A phenylalanine lay on a strand at the chosen site of small ribosomal subunit protein uS5 from Similichlamydia, among aliphatic side chains bordered by charged ones. A 64-residue minibinder was modelled against this target, whose sequence may represent a single domain. All structures and rankings were computed, and none was tested by experiment.

Target sequence: MSKDKEKGGVQERVLFVGRCSKVVKGGRRFSFFAVVVAGNGDGKVGFAMSKANELSDCIRRGGELAKRNLIEFEREGGTVPHTVRVRWDGTVVMIKPARPGTGLIAGSCVRNILELAGIRDAVAKLYGSNNKSNQVHATFRALKRFRNRRELMQLRKTG

Starting binder: DEFLYLLEELAQAYEQKKLSKEIAFQILEVIREQYREDASKKEYKKDYDEFIELFKKVKKKIEQ

A model of the two together, with the target as the first chain:
Amino acid sequence: MSKDKEKGGVQERVLFVGRCSKVVKGGRRFSFFAVVVAGNGDGKVGFAMSKANELSDCIRRGGELAKRNLIEFEREGGTVPHTVRVRWDGTVVMIKPARPGTGLIAGSCVRNILELAGIRDAVAKLYGSNNKSNQVHATFRALKRFRNRRELMQLRKTG
Amino acid sequence: DEFLYLLEELAQAYEQKKLSKEIAFQILEVIREQYREDASKKEYKKDYDEFIELFKKVKKKIEQ
């Protein structure tokens, strides 16, 4: 067995890398930016956005932060319990359940997040801005919106 | 040109042993996909051959 995977198996994945420039008193300084997602494949997933002077530091720090900031969300087997549609800034994410065997029908950003979260079957669509940061934020907001059947029944009884 | 810079930085980080082979391949593929998305928006990229040449060079280095 791999000892780096034995303790709950948190995997990380790089979603996006880029270079930043900043104007300072000596001219321009360059730094790197990365978005890293981490997940246990079993309902816990997190992300971090990291900047550093070297790409390798972005990845290392991003991975560490993502693993510290795992969230849990409601699932139904290998899919999500119901449809959600959320907005973050100029980006809209819709995620809906799918039958076993459908697979993940999603753009790469959402697909990577759902895979690490342990979702095997779902359909997701992105609308609006193609900004990767907004896509990640919107996806995580969507995950936080899922409710189990018991919660849904209680919501229908109130008011 | 930003993509060429990212490829060079990836190669340097890998040569300096600051990235595992697995992570380096992952980042390489991420850069490729970002390039494809940017190129499709512009419908033409003057530096396409240069990007492809450097991409293959970096990929080969990581495979070794």

Binder helices 1 and 2 covered the target's Arg13–Arg19 strand, Phe32, and the helical residues Leu55 and Ile59. Each variant was built on and compared with the best design so far, termed the reference. All substitutions were in the binder.

## Variant 1: E2M

Glu2, in helix 1, formed a salt bridge with target Arg19. Its replacement with methionine left the ranking essentially unchanged, and the starting design remained the reference. Met2 only grazed target Gly18 and Arg19. The ion pair appeared dispensable, perhaps because solvent weakens such interactions at the edge of an interface.

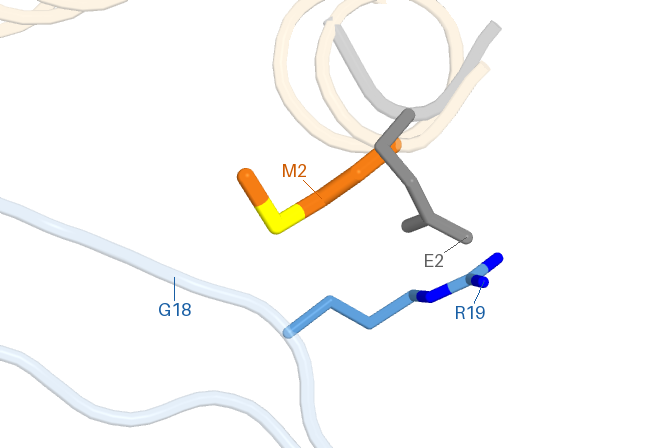
E2M near target Gly18 and Arg19, with the old side chain gray, the new one orange and target residues blue. Only one of the repeated predictions is pictured each time, with dashes for its possible hydrogen bonds; the text goes by what most predictions agree on, which may be fewer bonds.

## Variant 2: V30A

Val30, in helix 2, rested against target Val14 and Phe16. The alanine variant ranked about level with the reference and was not kept. Ala30 retained only Val14, and binder Glu9 lost its packing and hydrogen bond with target Leu55. Neither loss seemed to matter much.

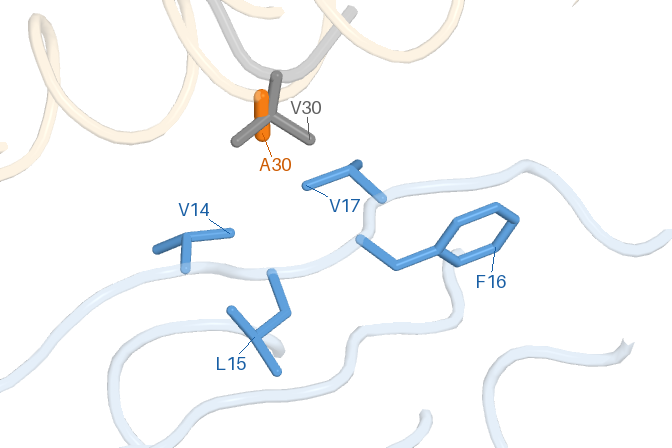
V30A beside target Val14, Leu15, Phe16 and Val17.

## Variant 3: A13Q/V30F

Ala13, in helix 1, lay just within reach of target Ser56, while Val30 touched target Val14 and Phe16. The pair of substitutions ranked worse. Gln13 hydrogen-bonded to Ser56, including its backbone, and Phe30 packed against Phe16 and Val17. Binder Ile23 and Ile27 gained nonpolar contacts, but binder Gln34 lost both Phe16 and its hydrogen bond to the Val17 backbone. The new ring may have displaced Gln34, although the two substitutions were not separated.

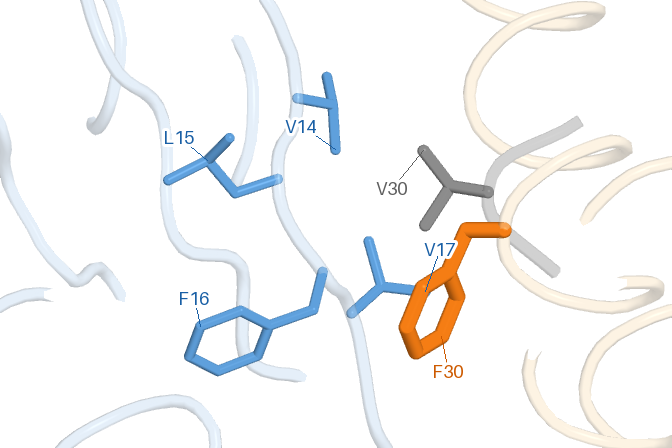
V30F in variant 3, with target Val14 through Val17.

## Variant 4: L19H

Leu19, in the loop between helices 1 and 2, packed against target Ser56. Histidine here ranked worse. His19 still met Ser56, and binder Lys18 now did too, so the contacts offered no clear explanation. A polar ring may have been less suited than leucine to a position near target Ile59.

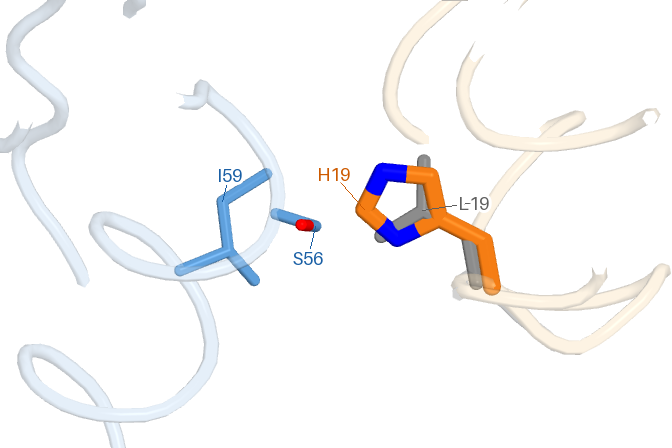
L19H with target Ser56 and Ile59.

## Variant 5: Y5D/V30F

Tyr5, in helix 1, lay against target Arg19 and Phe32, and Val30 against target Val14 and Phe16. This combination ranked below the reference. Asp5 gave up Phe32 but formed a salt bridge with Arg19, while binder Glu2 switched to that arginine's backbone. Binder Phe30 again covered Phe16 and Val17, and Gln34 again lost its hold on both. The repeated loss cast suspicion on V30F without isolating it.

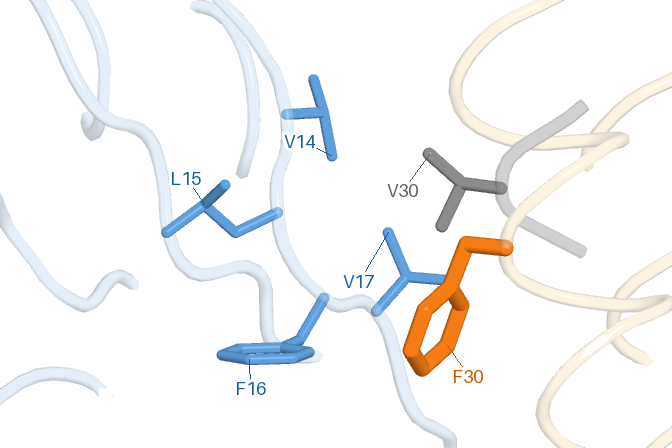
V30F in variant 5, alongside target Val14, Phe16 and Val17.

## Variant 6: E9D/V30F

Glu9, in helix 1, packed on target Phe32 and Leu55 and hydrogen-bonded to the Leu55 backbone. Its shortening was combined with replacement of Val30, which contacted target Val14 and Phe16. The result ranked far worse. Asp9 kept Phe32 but left Leu55 for a salt bridge with target Arg19. Binder Phe30 spread over target Leu15 to Val17, and the Gln34 contacts vanished once more. A short carboxylate beside nonpolar residues may have added to a cost from V30F.

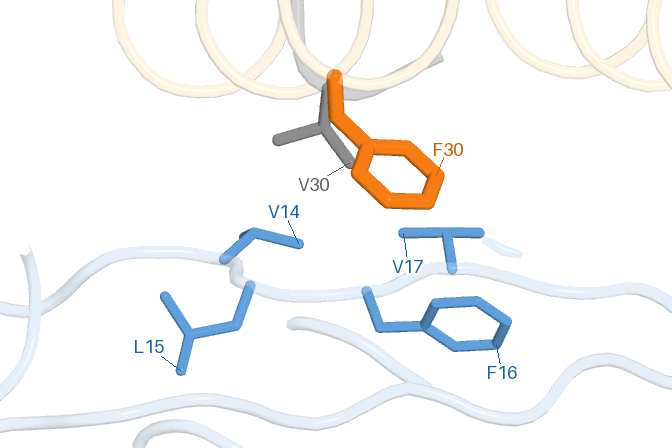
V30F in variant 6, against target Leu15, Phe16 and Val17.

## Variant 7: K18W/Q34Y

Lys18, in the loop, formed a salt bridge with target Glu54. Gln34, in helix 2, packed on target Phe16 and hydrogen-bonded to the Val17 backbone. With both made aromatic, the design ranked far worse, and its placement on the target was too uncertain to assign contacts. Removing polar anchors from opposite ends of the interface was a plausible cause, but their shares were unknown.

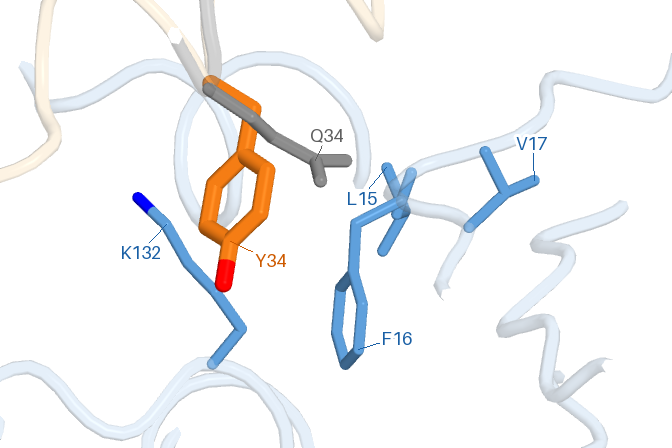
Q34Y near target Leu15, Phe16, Val17 and Lys132.

## Variant 8: I27D

Ile27, in helix 2, bridged target Val14 and Ile59. Aspartate at this position ranked far worse, and no reliable binding mode was predicted. Burying a carboxylate between aliphatic side chains strips it of water without supplying a partner, which probably accounted for the size of the drop.

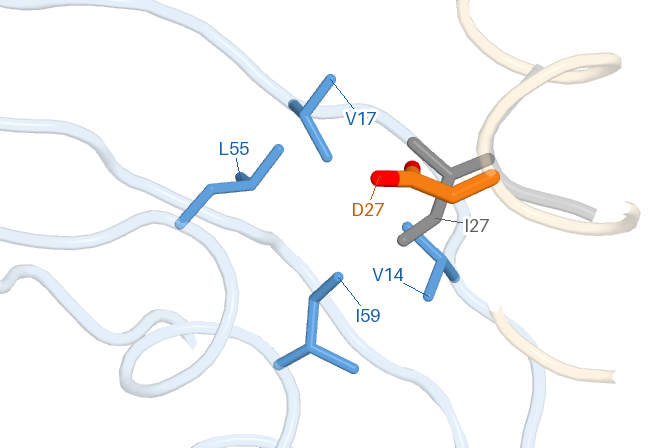
I27D among target Val14, Val17, Leu55 and Ile59.

## Variant 9: K18Q

Lys18, the partner of target Glu54, was replaced alone with neutral glutamine. The variant ranked worse. Gln18 merely brushed Glu54 and Ser56, and binder Leu10 replaced Glu9 against target Leu55. Unlike the charge at position 2, this one appeared to contribute, possibly by securing the loop to the target.

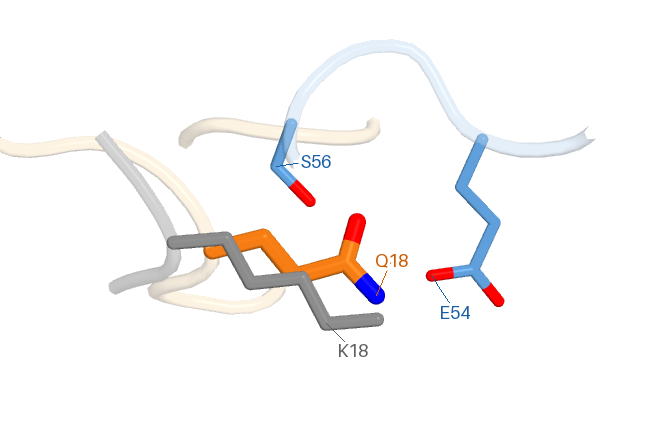
K18Q beside target Glu54 and Ser56.

## Variant 10: I27M

Ile27, set between target Val14 and Ile59, was exchanged for another nonpolar residue. Methionine ranked worse. It kept those partners and also reached target Val17 and Leu55, while binder Glu9 lost its hydrogen bond to Leu55. Wider contact was evidently insufficient, and the compact, branched isoleucine may have fitted with less conformational cost.

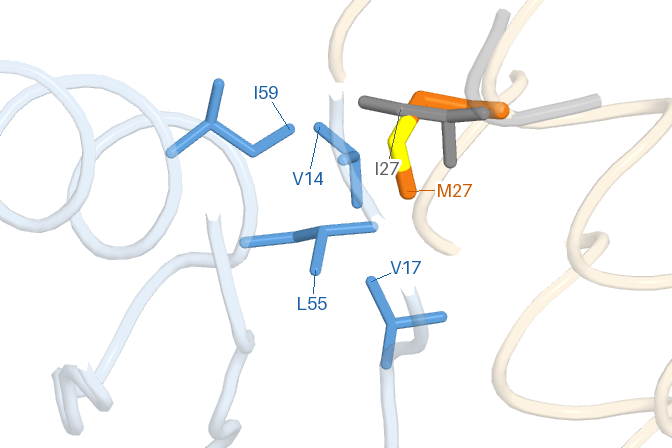
I27M with target Val14, Val17, Leu55 and Ile59.

## Variant 11: E9K/I27Y

Glu9 contacted target Phe32 and Leu55, and Ile27 contacted target Val14 and Ile59. Changing both gave a design that ranked far worse and could not be placed with confidence. Tyrosine may have been too bulky for the aliphatic patch, and lysine may have been repelled by target Arg19, but neither was tested alone.

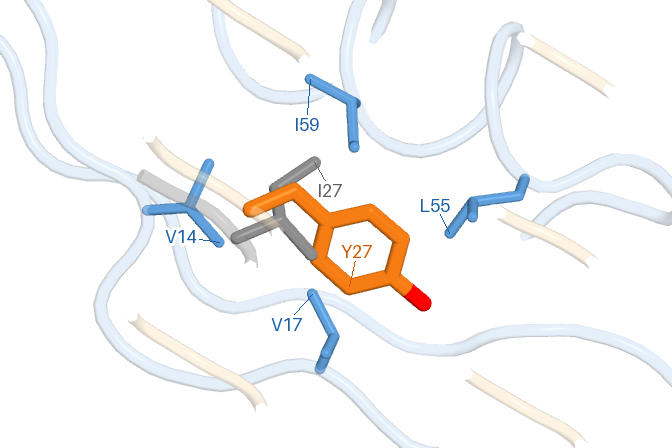
I27Y facing target Val14, Val17, Leu55 and Ile59.

## Variant 12: E9W

Glu9, which touched target Phe32 and hydrogen-bonded to the Leu55 backbone, became tryptophan. This design ranked far below the reference. Trp9 packed only on Leu55, and binder Leu6 lost target Gly18 and Phe32. The indole probably took up too much room, pushing helix 1 away from the strands.

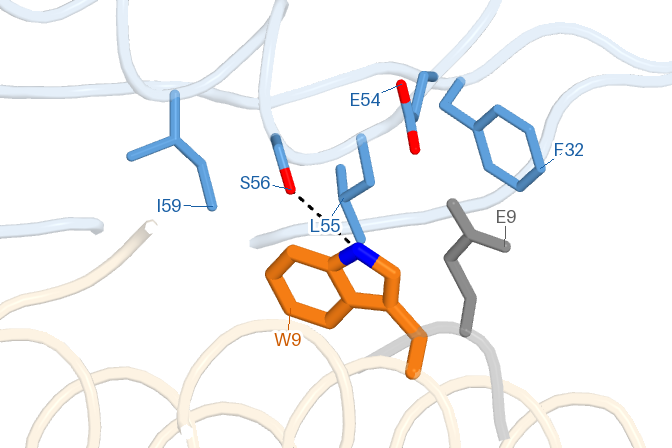
E9W near target Phe32, Glu54, Leu55, Ser56 and Ile59.

## Variant 13: E9A

The same Glu9, lying across target Phe32 and Leu55, became alanine. The variant ranked better and became the reference. Ala9 kept Phe32, binder Leu10 took up packing on Leu55, and binder Glu2 traded its salt bridge with target Arg19 for packing and a backbone hydrogen bond. A small, helix-favoring residue probably let helix 1 sit closely without burying a charge, outweighing the lost hydrogen bond to Leu55.

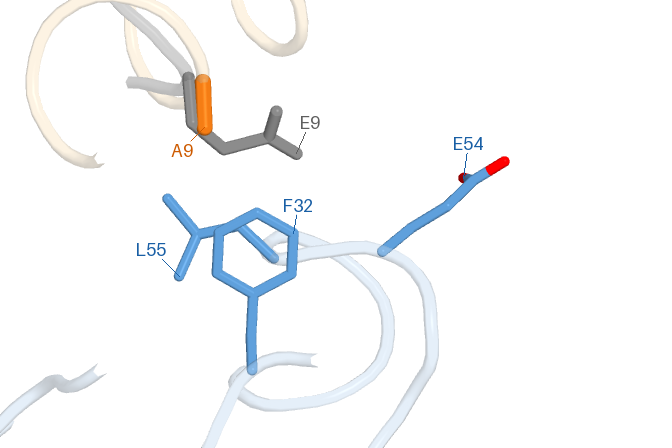
E9A with target Phe32, Glu54 and Leu55.

## Variant 14: E2M/F3Y

In the E9A reference, Glu2 packed on target Arg19 and hydrogen-bonded to its backbone, while neighboring Phe3 had no persistent target contact. No appreciable change in rank followed, and neither substitution was kept. Met2 packed on target Gly18 and Arg19, and Tyr3 stayed out of the interface. Position 2 again seemed tolerant.

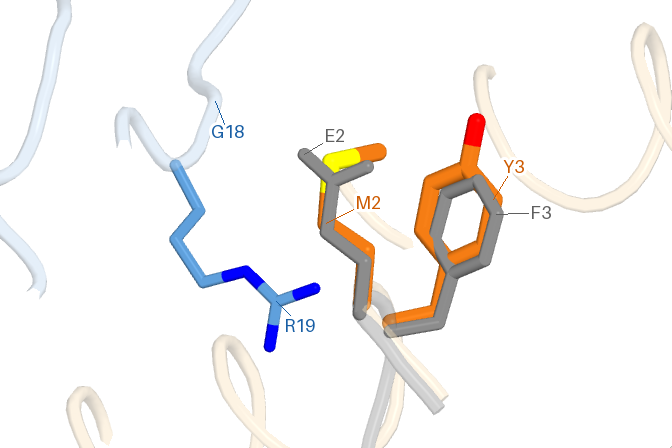
E2M/F3Y with target Gly18 and Arg19.

## Variant 15: I27E/Q34Y

Ile27 now touched target Val14, Val17 and Ile59, and Gln34 still held target Phe16 and the Val17 backbone. The double substitution ranked far worse, with no dependable docked arrangement. A charge at position 27 could have sufficed, as in I27D, so the effect of Q34Y remained unresolved.

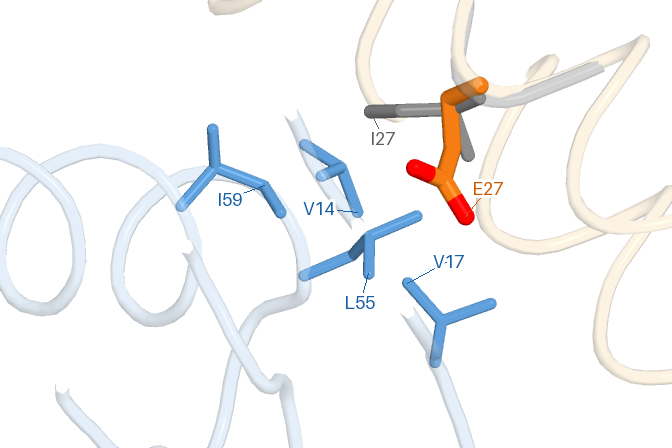
I27E, with the variant laid onto the earlier design's pose, near target Val14, Val17, Leu55 and Ile59.

## Variant 16: Y5D/I23M

Tyr5 packed on target Arg19, Phe30 and Phe32, while Ile23, in helix 2, scarcely reached target Ile59. The variant ranked better, and both substitutions joined E9A in the reference. Asp5 gave up the phenylalanines but added a salt bridge to its packing on Arg19. Met23 packed on Ile59, as did binder Leu19, which left target Ser56; binder Leu10 lost target Leu55. Charge pairing, fuller coverage of Ile59, or both may have helped. Y5D had ranked worse alongside V30F, so its own contribution was uncertain.

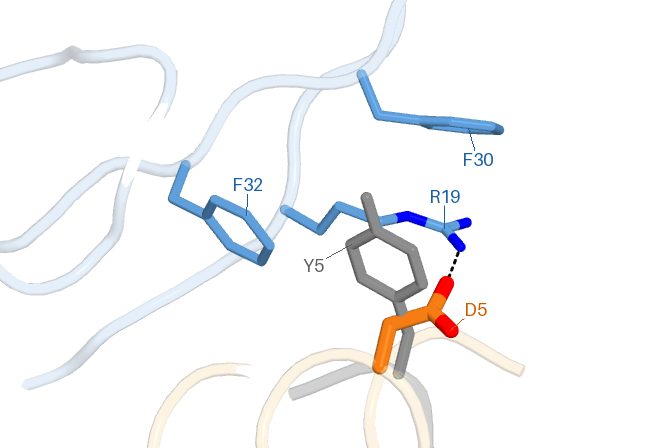
Y5D with target Arg19, Phe30 and Phe32.

## Variant 17: D1Y

Asp1, at the binder's N-terminus, made only glancing contact with target Arg19. Tyrosine there ranked worse. Tyr1 had no lasting target contact, and the interface did not explain the decline. Aspartate may have stabilized the start of helix 1 or attracted Arg19 from a distance.

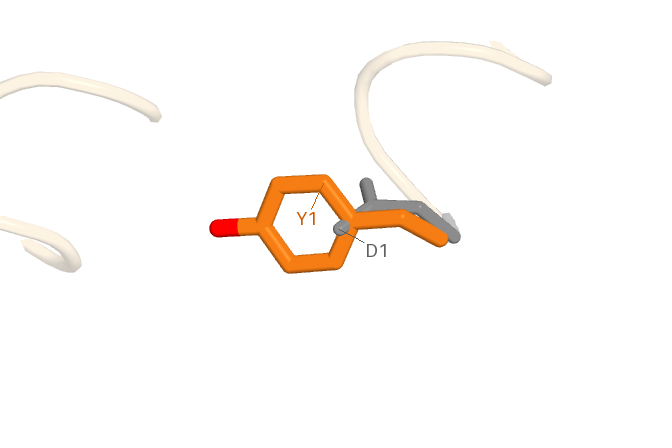
D1Y, with no target residue close enough to be drawn.

## Variant 18: K18R/I27E

Lys18 paired with target Glu54 and packed on Ser56, while Ile27 lay against target Val14 and Ile59. Together, the substitutions ranked far worse and left the binder's position undetermined. Because arginine preserved the positive charge, the carboxylate at position 27 was the likelier cause.

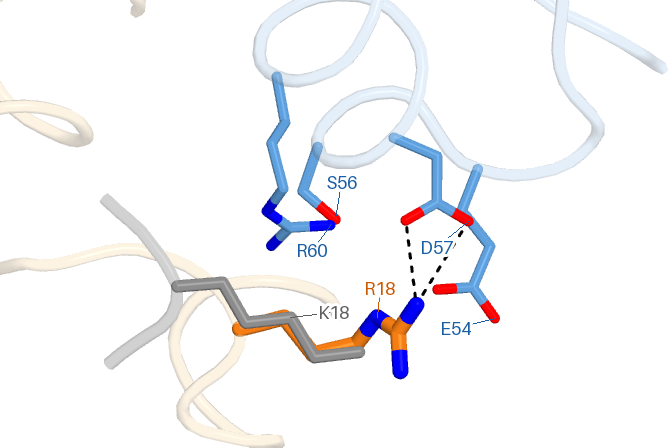
K18R near target Glu54, Ser56, Asp57 and Arg60.

## Variant 19: K59R/E63L

Binder Lys59 and Glu63, both in helix 3, had no sustained contact with the target. The variant ranked about the same, and the reference stood. Arg59 and Leu63 likewise stayed clear of the target, consistent with a supporting role for this helix.

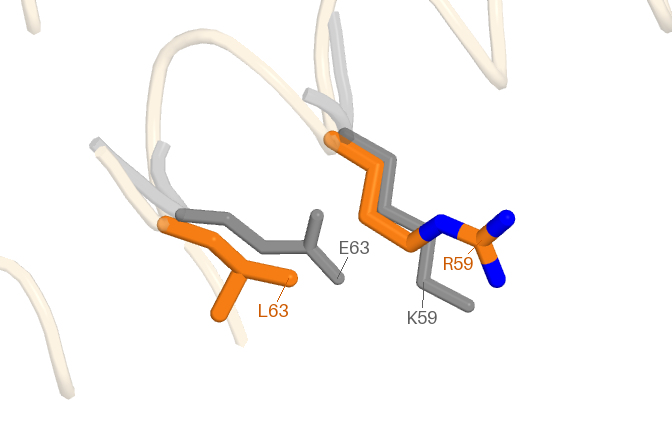
K59R/E63L, with no target residue near enough to be shown.

## Final design and site preferences

The best design was variant 16, carrying Y5D/E9A/I23M. It ranked better than the starting binder, and its interface was predicted with confidence.

Final binder: DEFLDLLEALAQAYEQKKLSKEMAFQILEVIREQYREDASKKEYKKDYDEFIELFKKVKKKIEQ

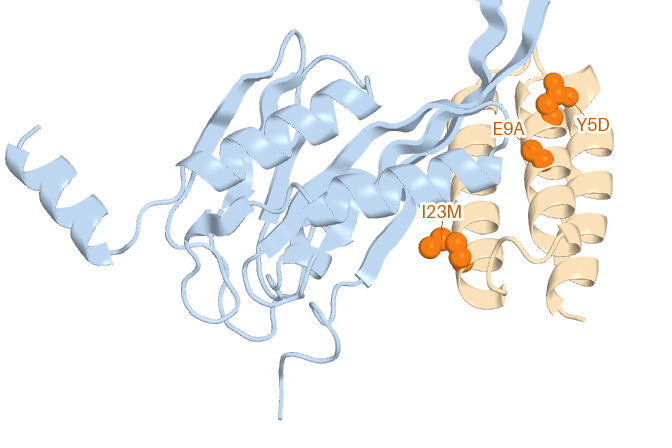
The final complex, with the target pale blue, the binder pale orange and side chains differing from the start as orange spheres.

The predictions favored a closely fitted nonpolar center. Binder position 27 preferred isoleucine against target Val14 and Ile59, and position 9 preferred alanine against target Phe32 and Leu55. Binder Leu6 covered target Val17, Gly18 and Phe32, while Leu19 and Met23 met target Ile59. Position 30, beside target Val14 and Phe16, accepted valine or alanine.

Around this center, the predictions favored lysine at binder position 18 opposite target Glu54, aspartate at position 1, and aspartate at position 5 opposite target Arg19, the last only in combination with Met23. Binder Gln26 and Gln34 hydrogen-bonded to the backbone of target Val14 and Val17, Glu33 to target Ser108, and Glu37 paired with target Lys132, although none was varied alone. The rankings argued against a charge or methionine at position 27, tryptophan at 9, histidine at 19 and loss of the positive charge at 18. Phenylalanine at 30, tested only in combinations, also appeared best avoided, since it consistently coincided with Gln34 losing its hold on the target strand.